Designing a minibinder against an Rrf2 family regulator

The site on this Rrf2 family transcriptional regulator, from the Parcubacteria group, poses a problem of mixed chemistry. Its largely helical surface sets greasy side chains beside acidic and basic ones, and covering the former risks stripping water from the latter. The binder is a helical minibinder of 83 residues.

Target sequence, possibly one domain of the protein: MVRFDYGVVLIENLKKADLTLSGFLDAKAIARAHKLSPSLMEKVAQELKRGGWFESKRGSGGGYKLIKNEVSVADVINFFEKPRKICPINRLRSKL

Starting binder: GPKKYSDEELEEIFEKIADPENLSEEEMEEIIERLAKEGNLEKLKKIAIKGYDKYLASEEDKPYLIRAGDILVKIIELRHQNQ

Structure prediction before any mutation:
């Protein structure tokens, strides 16, 4: 549940990063801006990077860039849960 | 806690979310405020997920995806700000 919420926030911020020229955003800064846990957001960012959703950049600030196209909430559910061809509300209920 | 939205009210909300031109910003703010005051995070997630999947099935509308994403992030913020 918490990882799903953090994943949604992270992805929505990174979708908008194309407006910043660099495309990389610091996951901990995103968490602080939304009053969420910086350490947990970093863990979720690493999970999504290992899943092929993000690339990362080291150096001053560090950050993540979304490389997966056309991401939905259903895609985030599928990443943290087994994919199912059933109503997403039922999949969400099982996560709660 | 007791639920504040009936199943019938939730179904009406689902139909409005399925077509973002049916919801004003004022209506969306009212729904968020009512659900947040009720503390019913399960129904907030249910509404957001159903709306997202319905818009994605249309395949037309990145603007709907952006708007739905912004709404879901706001719902998540409200949930976590109540600790």

All structures and changes in binding described here come from computation, not measurement. Each mutant is compared with the parent, the best design so far. The first parent is the starting binder, which cannot be placed reliably on the target.

What happens when I76Y and H80L are made together in the binder's fourth helix?

Result: The pair is predicted to be harmful. One substitution adds aromatic bulk and the other removes a ring able to hydrogen bond. Neither mutant nor parent has a dependable pose, so contacts cannot explain the loss.

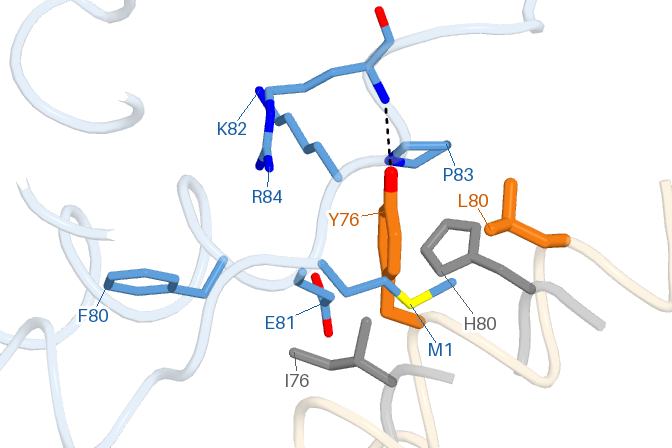
I76Y and H80L, with the parent laid onto the mutant's pose, show old side chains in gray, new ones in orange and target residues, including Met1, Phe80 and Arg84, in blue. Here and below, any dashes link polar atoms that lie close in one sampled model; some don't hold up in repeat predictions, and the text doesn't count them.

How does the binder respond to K50I in its third helix and E77K in its fourth?

Result: Predicted affinity decreases. A positive charge becomes hydrocarbon at position 50, and a negative charge is reversed at 77. Placement remains uncertain, and either substitution could be responsible.

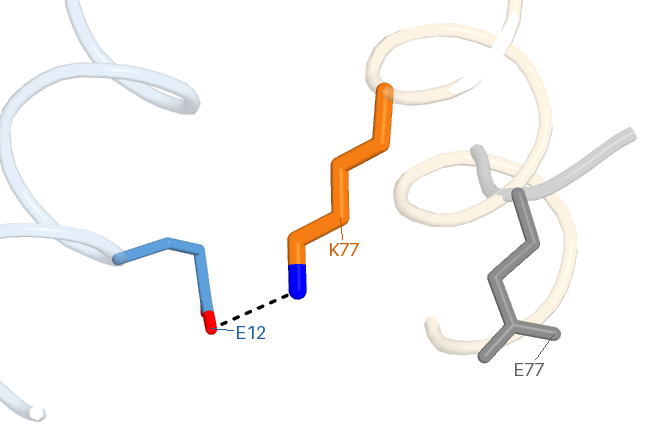
E77K is shown with target Glu12, the parent overlaid on the mutant's pose.

What about D70L with E77D, both in the fourth helix?

Result: This mutant is predicted to bind worse. Position 70 loses its acid, while 77 keeps its charge on a shorter side chain. No trustworthy interface shows which change matters.

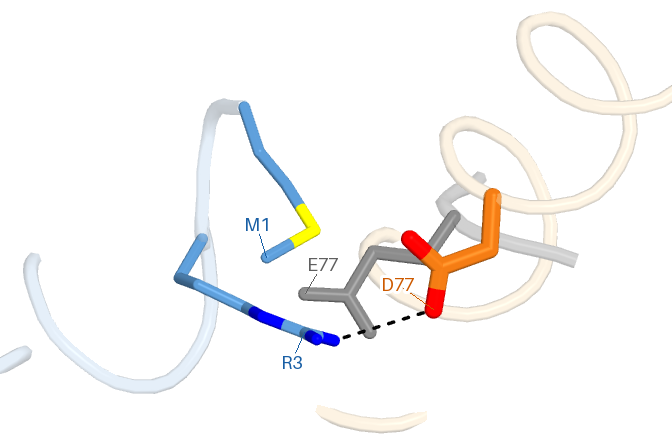
E77D appears with target Met1 and Arg3, the parent overlaid on the mutant's pose.

What follows from L56V in the third helix and D70N in the fourth?

Result: The combination is predicted to be tolerated, with binding about unchanged. Valine trims a hydrophobic side chain, and asparagine keeps aspartate's shape without its charge. The pose is still unresolved, and the parent stays.

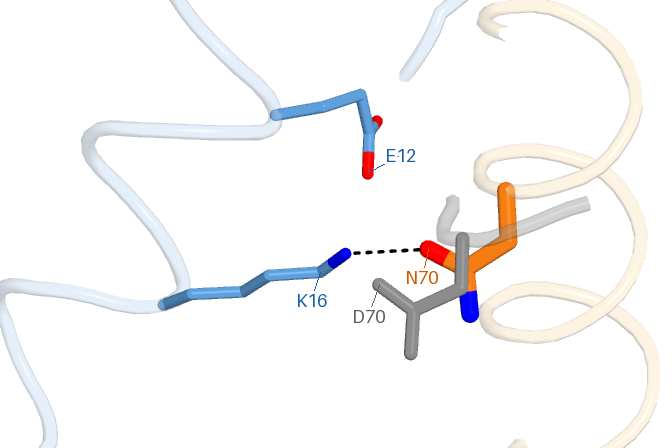
D70N is drawn with target Glu12 and Lys16.

What does E77R do on its own?

Result: It is predicted to be damaging. Here the loss belongs to binder position 77 alone, which seems to suit an acid better than a long, basic side chain. The uncertain poses do not reveal why.

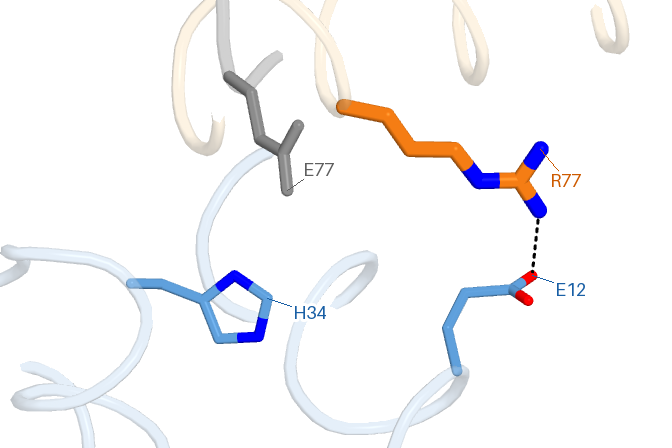
E77R is shown with target Glu12 and His34.

How do K46E in the third helix and V73N in the fourth affect binding?

Result: Predicted affinity holds about steady, and the parent is retained. Reversing a charge and making a hydrophobic position polar are substantial changes, but this binder has no defined interface against which to judge them.

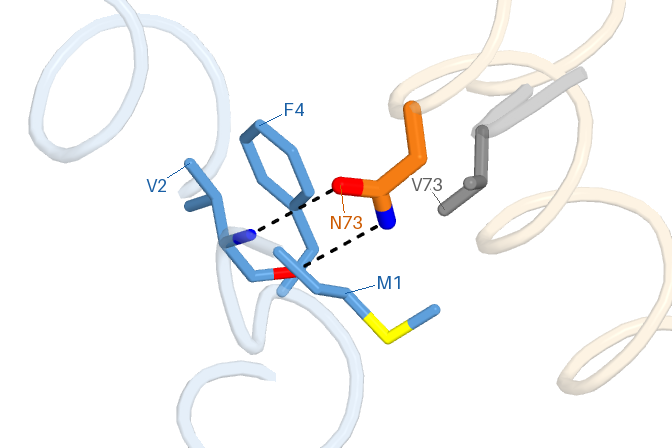
V73N appears with target Met1, Val2 and Phe4, the parent overlaid on the mutant's pose.

What is the effect of I49V in the third helix?

Result: The substitution is predicted to be harmless, though it brings no gain and is not kept. The side chain loses one carbon and stays branched and nonpolar. Where the binder sits remains unclear.

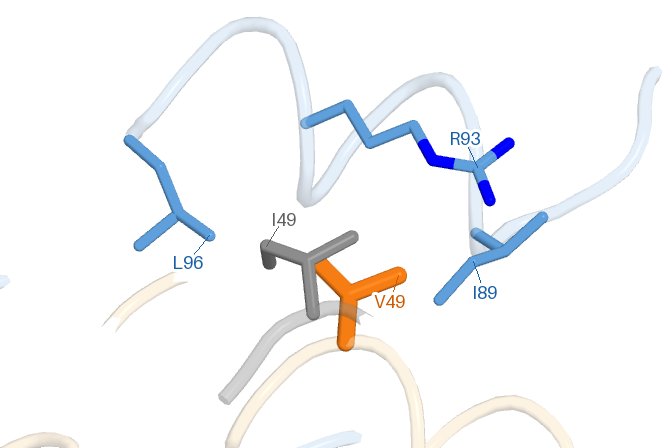
I49V is drawn with target Ile89, Arg93 and Leu96, the parent overlaid on the mutant's pose.

What happens with L56T in the third helix and I76K in the fourth?

Result: Together they are predicted to be harmful. Both replace hydrophobic side chains with polar ones, which might cost nonpolar contact or helix packing, but there is no reliable complex to support either idea.

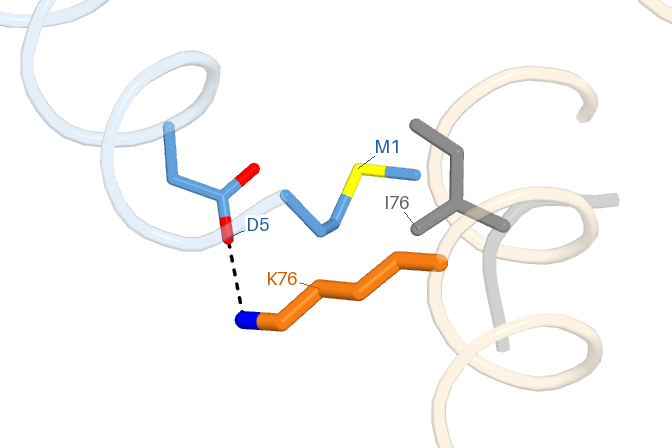
I76K is shown with target Met1 and Asp5, the parent overlaid on the mutant's pose.

How does a mutant carrying K46L and R79A fare?

Result: It is predicted to bind worse. The third and fourth helices each give up a positive charge. With the pose unsettled, neither loss can be tied to a target partner.

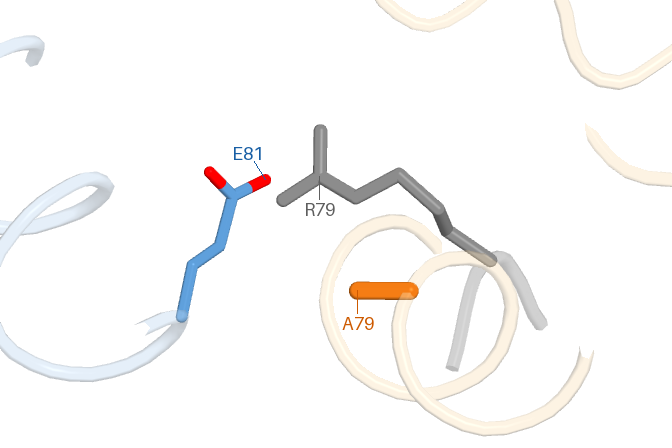
R79A appears with target Glu81, the parent overlaid on the mutant's pose.

What comes of E42Q in the third helix and E77Q in the fourth?

Result: Predicted affinity falls when these acids become neutral amides, and the binder still lacks a dependable position. The outcome fits the other losses on replacing binder Glu77, although E42Q may contribute.

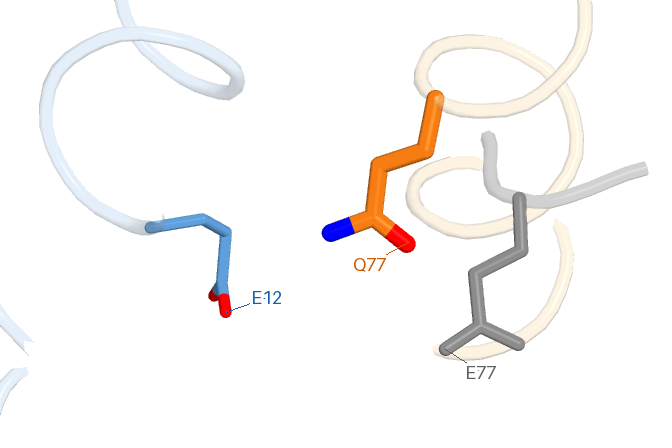
E77Q is drawn with target Glu12, the parent overlaid on the mutant's pose.

What does G69A do in the fourth helix?

Result: The added methyl group is predicted to be damaging. Alanine usually stabilizes a helix relative to glycine, so a shortage of room is one possible reading, but no firm contacts confirm it.

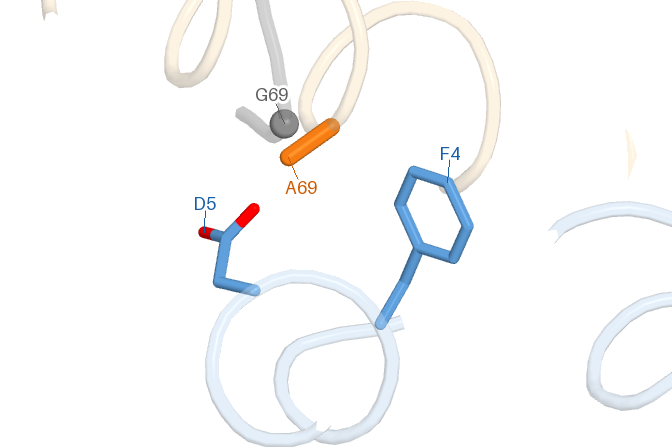
G69A is shown with target Phe4 and Asp5, the parent overlaid on the mutant's pose.

And A68V, at the neighboring position?

Result: It is predicted to be advantageous, and this mutant becomes the parent. The binder now has a credible pose, in which its Val68 just grazes target Val73. So light a contact hardly explains the gain; the larger side chain may also help settle the binder's helices.

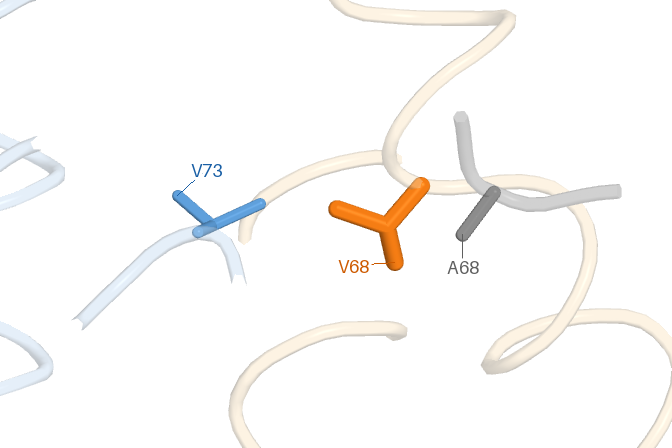
A68V is drawn with target Val73.

What happens when G69K and L72Y are added to the fourth helix?

Result: The mutant is predicted to bind worse. In the parent, binder Gly69 brushes target Glu12, and binder Leu72 rests against target Val8 and Val73. With both enlarged, the pose becomes unreliable. Lysine might have paired with Glu12, but crowding may outweigh that, in keeping with the loss from G69A. Tyrosine could equally be too large for the leucine's place.

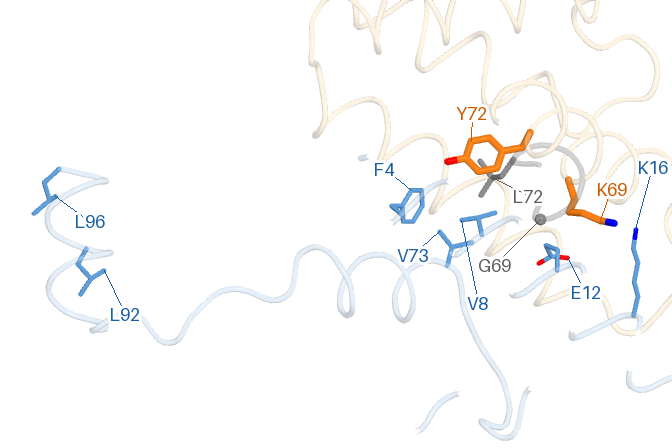
L72Y and G69K are shown with target residues including Phe4, Val8, Glu12 and Val73.

What about L10F in the first helix and A57S in the loop after the third?

Result: The pair is predicted to be helpful, and both pass into the new parent. Neither position keeps a consistent contact with the target, before or after. The extra aromatic bulk or the new hydroxyl may act through the binder's own fold, but the interface offers no explanation.

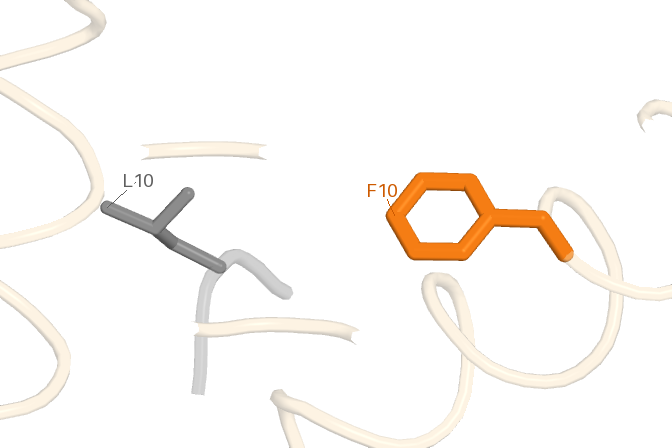
L10F is shown with the parent overlaid on the mutant's pose and no target residue near enough to draw.

How do D70E and H80R in the fourth helix affect binding?

Result: Predicted affinity decreases sharply. In the parent, binder Asp70 forms a salt bridge with target Lys16 while lying near the like charge of target Glu12. Binder His80 hydrogen bonds to target Asp5 and leans on target Leu36. The mutant can no longer be placed with confidence. A longer acid may upset the balance of attraction and repulsion, or arginine may fit poorly where the compact ring sat; the two effects cannot be separated.

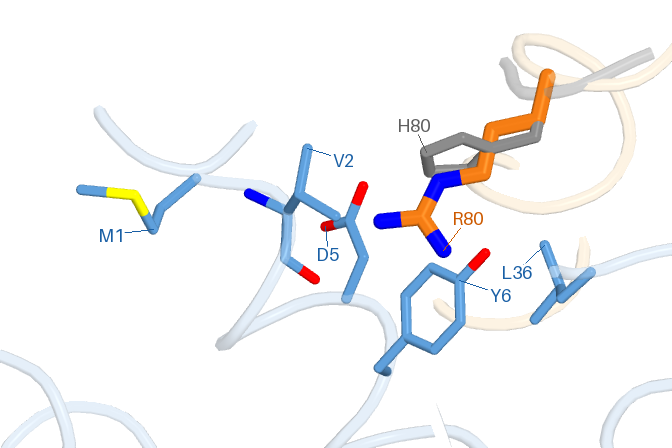
H80R appears with target residues including Val2, Asp5 and Leu36, the mutant overlaid on the parent's pose.

What follows from Y5L in the binder's opening loop and K45Y in its third helix?

Result: This mutant is predicted to bind far better and becomes the parent. Binder Lys45 lay against target Leu96 and hydrogen bonded to its backbone, whereas Tyr45 hydrogen bonds to target Asp5, a good acceptor for its hydroxyl. The pose shifts as well. Binder Ile49 leaves target Ile89, Leu92 and Arg93 for Phe4 and Val73, and binder Tyr52 gains a hydrogen bond to target Glu12.

Moving the third helix from the target's tail to this mixed patch plausibly accounts for the gain. Binder position 5 has no lasting target contact with either side chain, making K45Y the likelier cause, though neither substitution is tested alone.

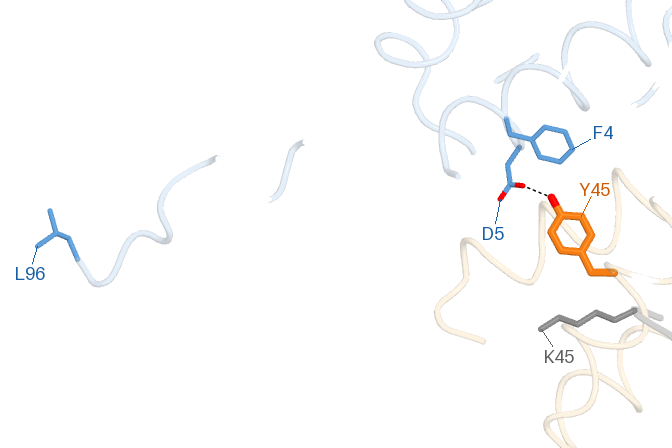
K45Y is drawn with target Phe4, Asp5 and Leu96.

What does V73I do in the binder's fourth helix?

Result: It is predicted to be tolerated, leaving binding much the same. Binder Val73 sits against target Val9 and Glu12; isoleucine keeps both contacts and also reaches target His34. There seems to be room for another carbon but little reward for it, so valine stays.

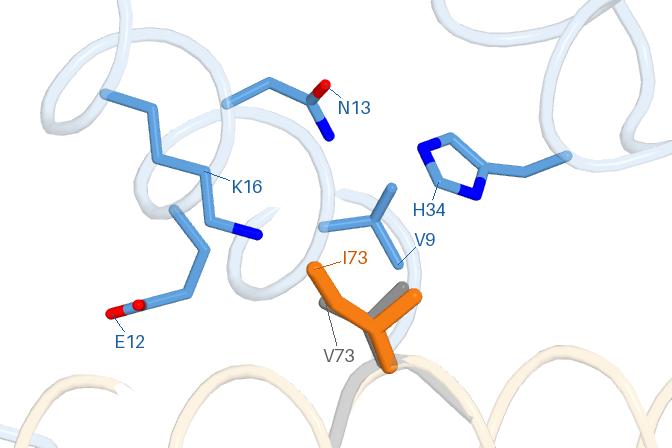
V73I is shown with target residues including Val9, Glu12 and His34.

The best design overall carries Y5L, L10F, K45Y, A57S and A68V. It is predicted to bind far better than the starting binder, with a confidently modelled interface.

Final binder: GPKKLSDEEFEEIFEKIADPENLSEEEMEEIIERLAKEGNLEKLYKIAIKGYDKYLSSEEDKPYLIRVGDILVKIIELRHQNQ

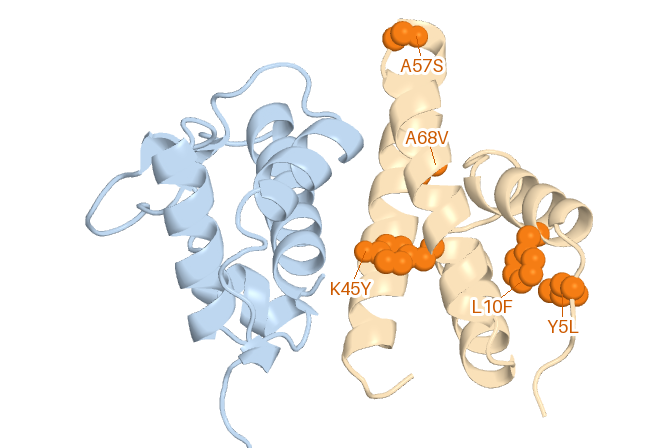
The final complex shows the target in pale blue, the binder in pale orange and side chains that differ from the start as orange spheres.

The predictions favor a binder whose third and fourth helices cover the target's nonpolar patch with medium-sized aliphatic side chains. Binder Ile49 meets target Phe4 and Val73, Leu72 meets target Val8, and Ile76 lies across target Asp5, Val8 and Val9. Valine or isoleucine at binder position 73 covers target Val9, while binder Leu56 rests on target Ser72.

Around this core, the models favor matched polar partners. Target Asp5 takes hydrogen bonds from binder Tyr45 and His80 and a salt bridge from Arg79, with His80 also touching target Val2 and Leu36. Binder Tyr52 hydrogen bonds to target Glu12 and Lys15, and binder Asp53 to the backbone of target Val73 and Ala74. Binder Asp70 pairs with target Lys16, and binder Glu77 hydrogen bonds to target His34. Tyr52 and Asp53 are never varied, so their roles rest on modelled contacts alone.

The predictions discourage enlarging binder Gly69 or replacing Glu77 and, less certainly, altering Leu72, Ile76, Arg79 or His80, or lengthening Asp70. Much of that evidence comes from paired substitutions or uncertain poses. What they favor is compact hydrophobic packing, bordered by tyrosine hydroxyls and complementary charges that satisfy the target's polar groups.